A tyrosine on one helix of the target, a heme iron utilization protein from an Acidobacteriota bacterium, was the landmark of this site. Hydrophobic side chains from the first and third helices of a 76-residue minibinder gathered around it.

Target sequence: MTIQENRAARGLFLQESFGVLSTISLDMPGYPFGSVTPYCVDNQCRPIIYISHIAQHTRNILADSRVSLTVVEGSGGSNDVQARSRVTCVANVRPIGDDGADARERYFRYFPSARQYDQTHAFAVFRLELVRVRFIGGFGRIYWIEPGEFMTTNPFSAAQESRIIQNMNNDHSNALRQYCGGGPTEMAGIDAEGFDVLKSSRKVRLTFDTPIRNIEDARQALAAIAKCKTSPLT

Starting binder sequence: SAYLMKSAGLIAAVVLRAENGEEPDEEENRRLFEQARASAREYVRQKYAEKGEDVSEEFVEAEAEAMFENLSSAMQ

Backbone model:
Amino acid sequence: MTIQENRAARGLFLQESFGVLSTISLDMPGYPFGSVTPYCVDNQCRPIIYISHIAQHTRNILADSRVSLTVVEGSGGSNDVQARSRVTCVANVRPIGDDGADARERYFRYFPSARQYDQTHAFAVFRLELVRVRFIGGFGRIYWIEPGEFMTTNPFSAAQESRIIQNMNNDHSNALRQYCGGGPTEMAGIDAEGFDVLKSSRKVRLTFDTPIRNIEDARQALAAIAKCKTSPLT
Amino acid sequence: SAYLMKSAGLIAAVVLRAENGEEPDEEENRRLFEQARASAREYVRQKYAEKGEDVSEEFVEAEAEAMFENLSSAMQ
Repeated sequence: MTIQENRAARGLFLQESFGVLSTISLDMPGYPFGSVTPYCVDNQCRPIIYISHIAQHTRNILADSRVSLTVVEGSGGSNDVQARSRVTCVANVRPIGDDGADARERYFRYFPSARQYDQTHAFAVFRLELVRVRFIGGFGRIYWIEPGEFMTTNPFSAAQESRIIQNMNNDHSNALRQYCGGGPTEMAGIDAEGFDVLKSSRKVRLTFDTPIRNIEDARQALAAIAKCKTSPLT
Repeated sequence: SAYLMKSAGLIAAVVLRAENGEEPDEEENRRLFEQARASAREYVRQKYAEKGEDVSEEFVEAEAEAMFENLSSAMQ
């Protein structure tokens, strides 16, 4: 049974915000090319990236769509010598077409400055269509995970997610900022397992104690946050 | 924003020169990247001034550095 490991792999991927994108080098045939690539996920937990047509990795994926994206657990400040967990998404990268407007908007919520330079038409949003996922949890925890076991559908439609975010950012901004340790803070996304905020343009993920399923669950979880006087991020 | 577009243009200029086979000028590239970072900082100051919100210089630096890294990474 790998349900616990599937959730751990997905949890790591949802926690982090950048990884190493490995592409097949066009200029050096047969050699891998590594680049540091920020990402977020779409409504099905598929990775999405935003890349320039002048970049080496963009030229590479247009010539050959086969890639991997490797994400490593960030340092916590622990002195534990235990190996950090990591997830590698093996995938084909595809540009997002007209039917990808919601994923593009989600990306711009996680990376707001991209909205402005998107107007140059020098960048495009791409999605990783998963082939297989490799999870390494340390101490002999080594798993292959099929795409259907890694992916999950957000319980909120794009419109529902947007409304929740607007409500928190417009009507509960002070409570959200206090909950997240003060300073400018905006919610960028919400899913069954938690929500993401931006602090200094960096993603911070806050996990729900139990997965939420619908708008009423979200309302209750977020109402508790609005009333909380202490921060889990101190 | 003019500041954000300037930041992007400076990074792109460095990348495009390398892709066109021009000999690297490390001092010039360093200067252009620092100008891109400085322009990103001005964007952050303008954004929060327009919101009516005072922010520390530490916040401005952190926000601008994150923006520079994301934009630079998109051009790798």

That tyrosine, Tyr117, formed a hydrophobic surface with the target's Phe123 and Ile54. Elsewhere the target offered loop residues Pro184, Ser200 and Ser201 and the charges of Arg177, Glu186 and Arg202. All structures and binding outcomes here were predictions, with no experimental measurements behind them. Each design was built from and compared with the reference, meaning the best binder so far.

## Design 1: E63D

The binder's Glu63, on helix 3, lay against target Ser200 and Ser201 and hydrogen-bonded to the latter's backbone and side chain. The binder bearing E63D was predicted to far outperform the starting reference. Aspartate kept those hydrogen bonds and the contact with Ser200, although a few contacts elsewhere disappeared. Being one methylene shorter, it may have given up less freedom in reaching the same loop. This design became the reference.

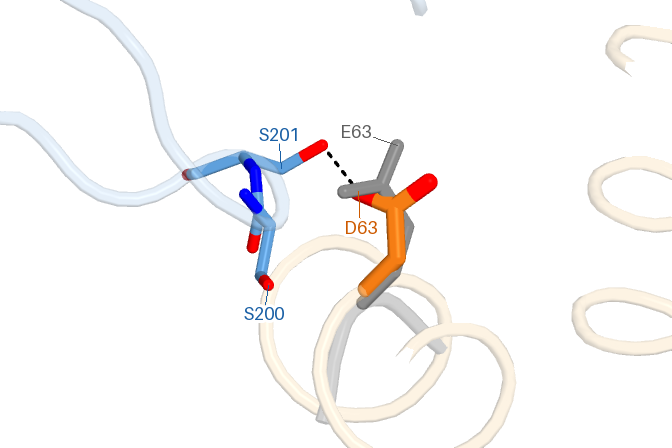
E63D beside target Ser200 and Ser201, with the old side chain gray, the new one orange and target residues blue. Here and below, any dashes link polar atoms that lie close in one sampled model; a bond that most other predictions lack is treated as absent in the text.

## Design 2: V15L, E53D, M75L

Binder Val15 on helix 1 touched target Ile54, loop residue Glu53 paired with target Arg177, and Met75 on helix 3 met Ile54 and Phe123. This variant was expected to bind more weakly than the reference. Asp53 and Leu75 retained their partners, but Leu15 had no stable contact. Poorer packing around Ile54 was a plausible cause, though no replacement was tested alone.

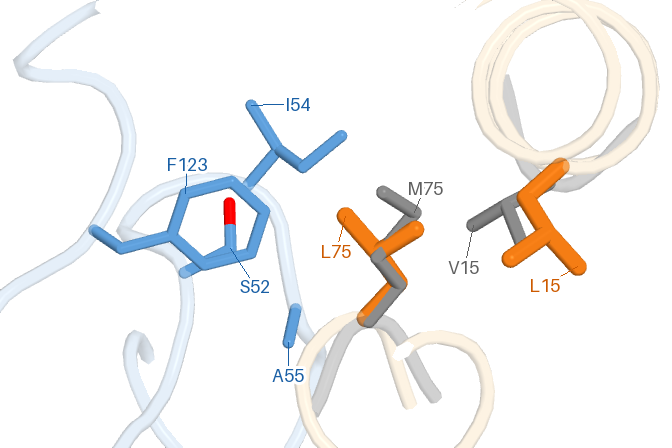
M75L and V15L with target Ser52, Ile54, Ala55 and Phe123.

## Design 3: E53D, F59N, D63Y

Binder Glu53 formed a salt bridge with target Arg177. On helix 3, Phe59 covered target Pro184 and Ser200, while Asp63 held target Ser201. Together these replacements were predicted to be highly detrimental to binding. The binder could not be placed reliably. Removing the ring at 59 and the compact carboxylate at 63 may have undone neighboring anchors.

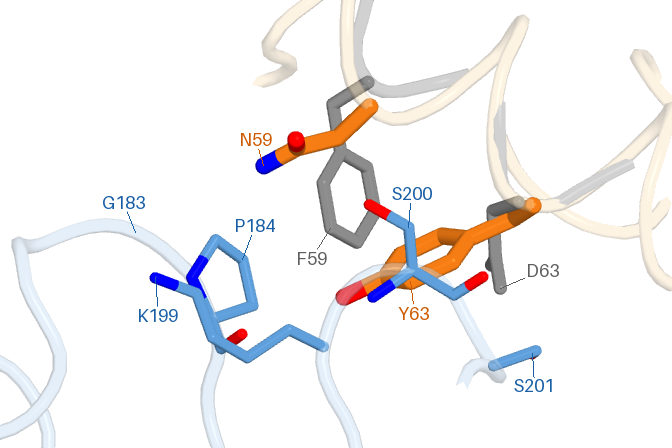
D63Y and F59N overlaid on the reference pose, near target Pro184, Ser200 and Ser201.

## Design 4: L4F

Leu4, on the binder's first helix, nestled against target Ser113, Gln116 and Tyr117. The computed change in binding for L4F was a large decrease. Phenylalanine touched the same residues, and binder Tyr43 gained packing against Gln116, so the contacts did not explain the loss. Perhaps a rigid ring fitted this helical surface less well.

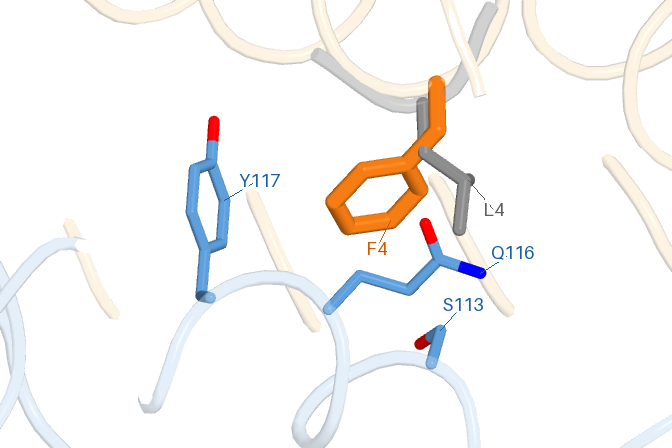
L4F with target Ser113, Gln116 and Tyr117.

## Design 5: E19L

Binder Glu19, on helix 1, rested against target Gln56 and hydrogen-bonded to it. In the predictions, the binder bearing E19L fell far short of the reference. No dependable bound arrangement emerged. A leucine side chain cannot hydrogen-bond, which suggested that this spot needed a polar partner.

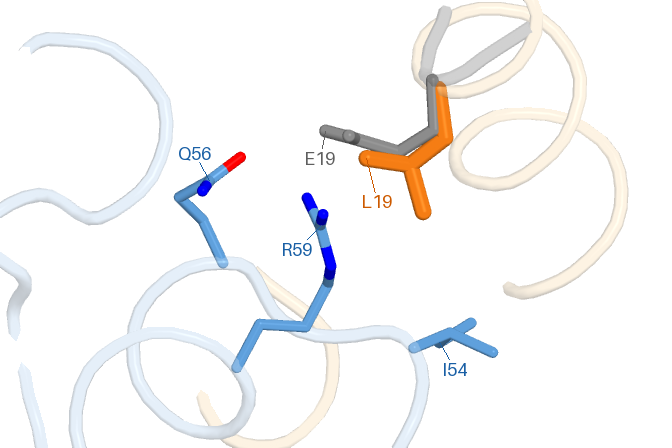
E19L with target Ile54, Gln56 and Arg59.

## Design 6: F59Y

The ring of binder Phe59 lay over target Pro184 and Ser200. The F59Y variant was expected to bind about as tightly as the reference. Tyrosine preserved that packing and added a hydrogen bond to the Ser200 backbone. An exposed hydroxyl trades away bonds to water, which may have cancelled the gain. Phe59 stayed.

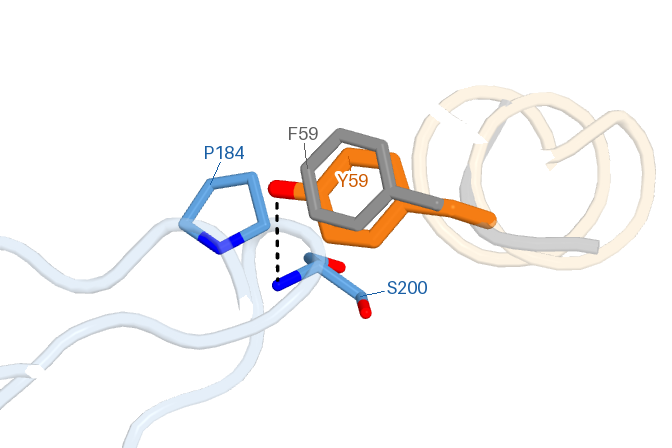
F59Y with target Pro184 and Ser200.

## Design 7: M75N

Binder Met75 contacted the target's hydrophobic Ile54 and Phe123. Relative to the reference, M75N was predicted to be detrimental to binding. Asparagine exchanged those contacts for a hydrogen bond to target Ser52, which probably did not repay the lost nonpolar burial.

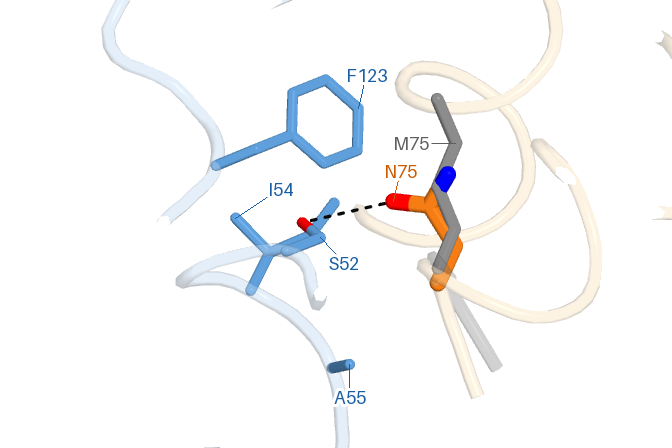
M75N with target Ser52, Ile54, Ala55 and Phe123.

## Design 8: A8L, E53K, A66N

Binder Ala8 on helix 1 touched target Tyr117, Glu53 paired with target Arg177, and Ala66 on helix 3 sat against target Ser201 and Arg202. The modelled effect was a large decrease in binding, and the binder's placement was uncertain. Lysine could have repelled Arg177, and asparagine could have crowded Ser201, but the individual effects were not separable.

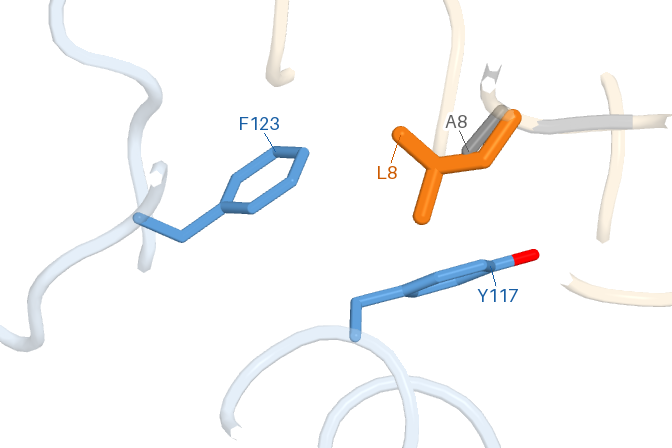
A8L overlaid on the reference pose, with target Tyr117 and Phe123.

## Design 9: K51R

Lys51, on the binder's second helix, made a salt bridge with target Glu186. The binder bearing K51R was predicted to perform like the reference. Arginine kept the bridge, suggesting that either positive side chain served. Lysine was retained.

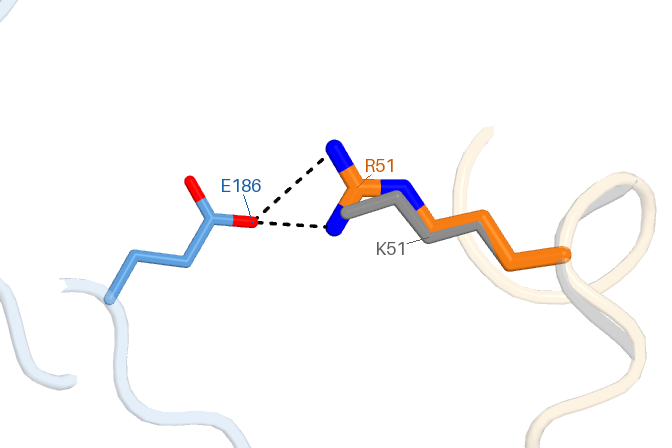
K51R with target Glu186.

## Design 10: A8I

Binder Ala8 offered target Tyr117 only a methyl group. The A8I variant was expected to bind more weakly than the reference. Isoleucine still touched Tyr117, but binder Leu4 and Met5 lost their hold on it, despite new contacts elsewhere. A side chain branching so near the backbone may have pushed these neighbors away.

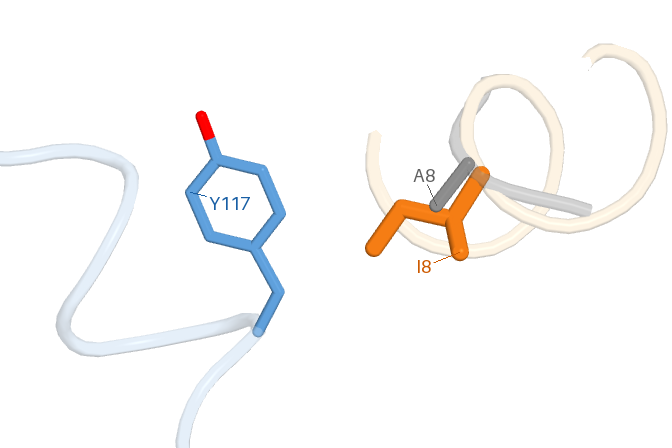
A8I with target Tyr117.

## Design 11: A8L, E65D, Q76M

Binder Ala8 met target Tyr117, whereas Glu65 on helix 3 only grazed target Arg202, and terminal Gln76 brushed target Phe33, Ala55, Gln56 and His57. The combination was predicted to be beneficial for binding. Leu8 reached both Tyr117 and Phe123, Asp65 and Met76 remained marginal, and binder Met75 shifted from target Ile54 to Ser52.

Fuller packing against the aromatic rings was a likely explanation, but A8L was never isolated, and it had also appeared with different partners in design 8. All three replacements were carried into the new reference.

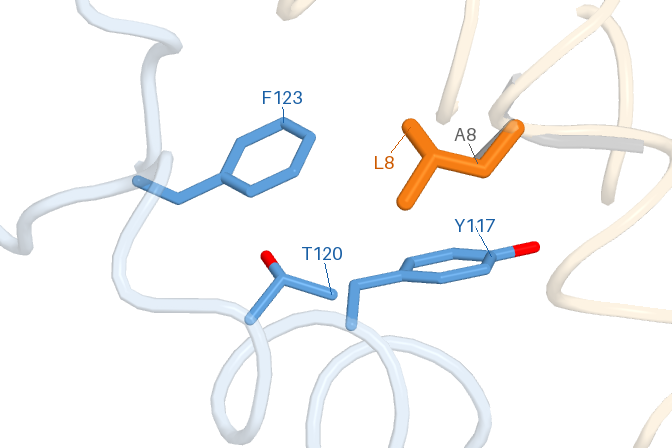
A8L with target Tyr117, Thr120 and Phe123.

## Design 12: F59Y

In the new reference, binder Phe59 still covered target Pro184 and Ser200. The computed change in binding for F59Y was essentially none. The hydrogen bond to the Ser200 backbone appeared again, while binder Glu69 lost its bridge to target Arg202. As before, the hydroxyl seemed to offer no net benefit and was not kept.

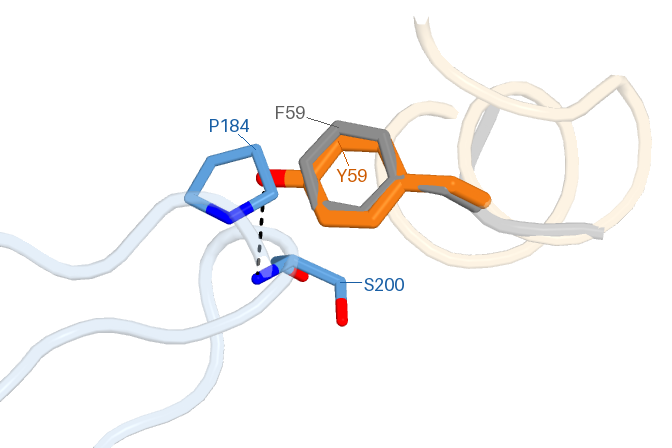
F59Y beside target Pro184 and Ser200.

## Design 13: N70W

Binder Asn70, on helix 3, leaned on target Pro38 and Phe111. The binder bearing N70W roughly matched the reference in predicted binding. Tryptophan additionally reached target Tyr50, Ala114, Tyr117 and Phe123 and hydrogen-bonded to Tyr107. Other contacts shifted, with binder Leu4 leaving target Ser113 and binder Ala62 losing its backbone hydrogen bond to Arg202. Accommodating the large ring may have offset its added packing, and Asn70 stayed.

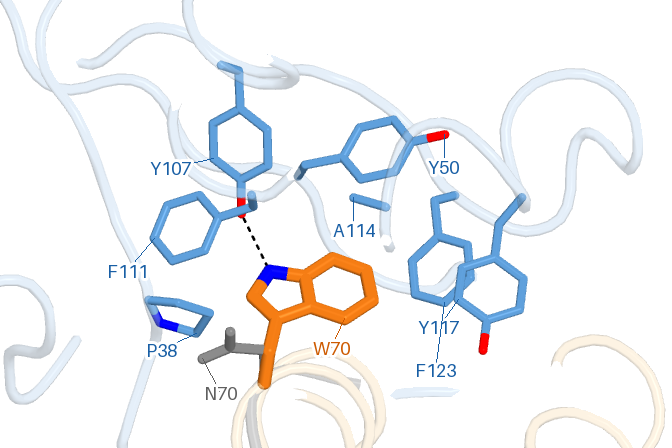
N70W among target Pro38, Tyr50, Tyr107, Phe111, Ala114, Tyr117 and Phe123.

## Design 14: L16W, F59Q, E69R

Binder Leu16 on helix 1 touched target Ile54, Phe59 covered Pro184 and Ser200, and Glu69 on helix 3 paired with target Arg202. This variant was expected to bind far more weakly than the reference. It yielded no trustworthy complex. Extra bulk at 16, loss of the ring at 59 and charge repulsion at 69 were all possible causes.

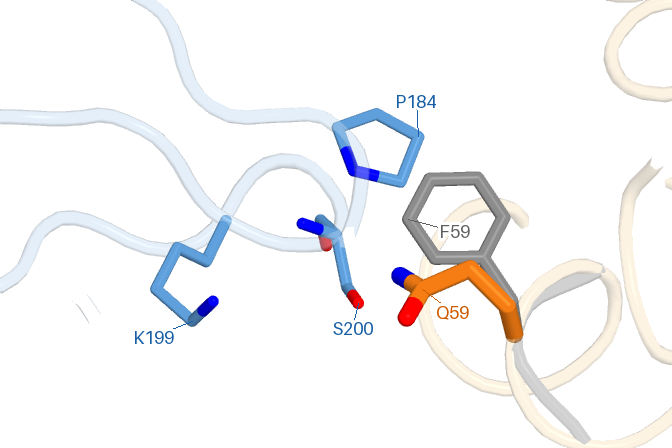
F59Q overlaid on the reference pose, with target Pro184, Lys199 and Ser200.

## Design 15: L16I, F59M, E69R

The same binder residues were replaced, facing target Ile54, Pro184 with Ser200, and Arg202 respectively. This set was predicted to be strongly detrimental to binding. Again the bound arrangement was unresolved. Keeping 16 and 59 hydrophobic did not help, which cast suspicion on the shared E69R, although both designs also lacked Leu16 and the ring at 59.

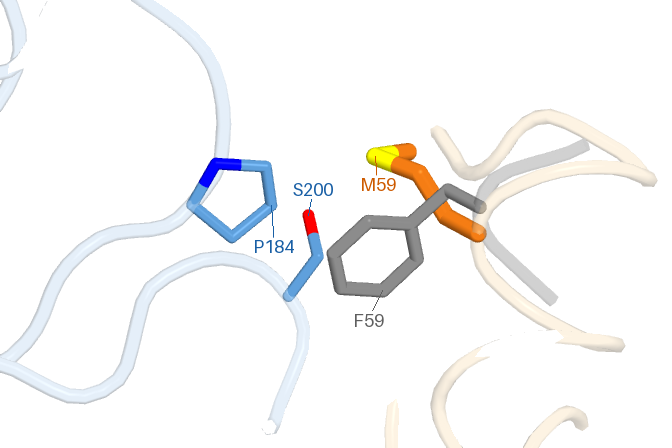
F59M with target Pro184 and Ser200.

## Design 16: A66D

The binder's small Ala66 fitted against target Ser201 and Arg202. The predicted change for A66D was a steep drop in binding. Aspartate formed a salt bridge with Arg202, but that arginine lost its bridge to binder Glu69 and its hydrogen bond to the Ala62 backbone. The new ion pair apparently displaced a better network.

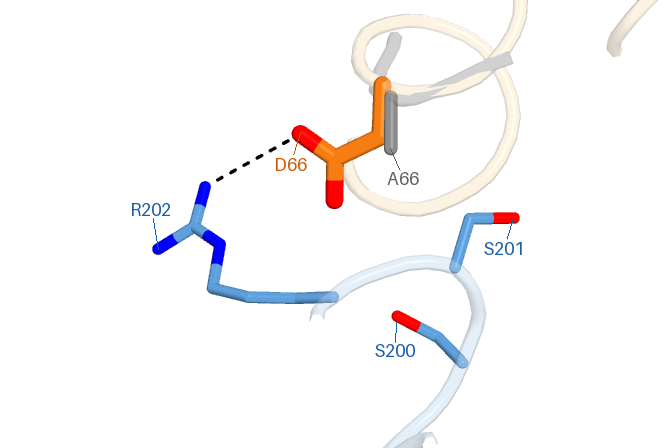
A66D with target Ser200, Ser201 and Arg202.

## Design 17: S1E, E53Q, L71R

The backbone of binder Ser1 hydrogen-bonded to target Gln116, Glu53 paired with target Arg177, and Leu71 on helix 3 lay against target Tyr117 and Phe123. The binder bearing these replacements was predicted to underperform the reference by a wide margin. Its position on the target remained unclear. Placing a charge in the hydrophobic patch was a likely cost, perhaps compounded by neutralizing Glu53.

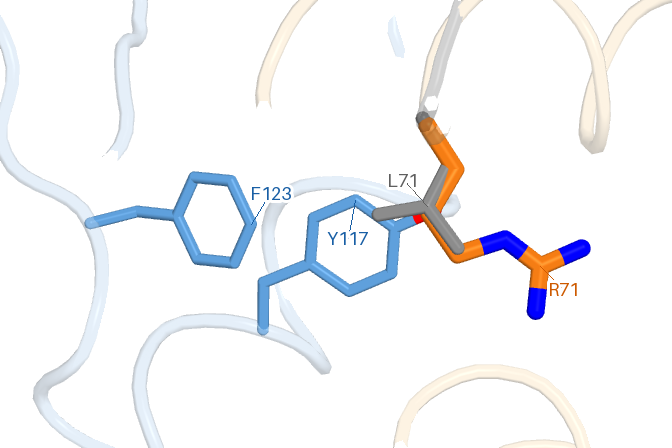
L71R with target Tyr117 and Phe123.

## What the predictions favored

Design 11 was the best overall. It carried A8L, E63D, E65D and Q76M, had a confidently modelled interface, and was predicted to bind far better than the start.

Final binder sequence: SAYLMKSLGLIAAVVLRAENGEEPDEEENRRLFEQARASAREYVRQKYAEKGEDVSEEFVEADADAMFENLSSAMM

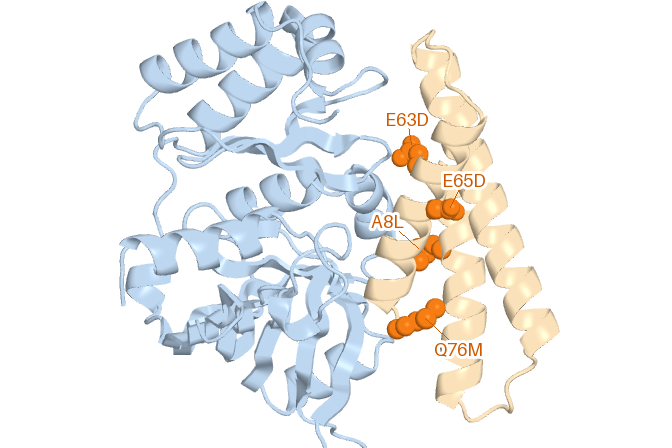
The final complex, with the target pale blue, the binder pale orange and the side chains of A8L, E63D, E65D and Q76M as orange spheres.

Around target Tyr117 and Phe123, the predictions favored nonpolar, nonaromatic binder side chains: leucine at 4, 8 and 71 and methionine at 75. Near target Pro184, Ser200 and Ser201, they favored an aromatic ring at 59, a small alanine at 66 and, most clearly, aspartate at 63. The best design also kept binder Val15 and Leu16 against target Ile54, Glu19 facing Gln56, acids at 53 and 69 facing Arg177 and Arg202, and a positive charge at 51 facing Glu186.

Single replacements argued against phenylalanine at 4, isoleucine at 8, leucine at 19, aspartate at 66 and asparagine at 75. Combined replacements warned, less conclusively, against positive charges at 53, 69 and 71. Extra contacts alone did not ensure better predicted binding, and the favored side chains were those that fitted while leaving the surrounding interactions largely intact.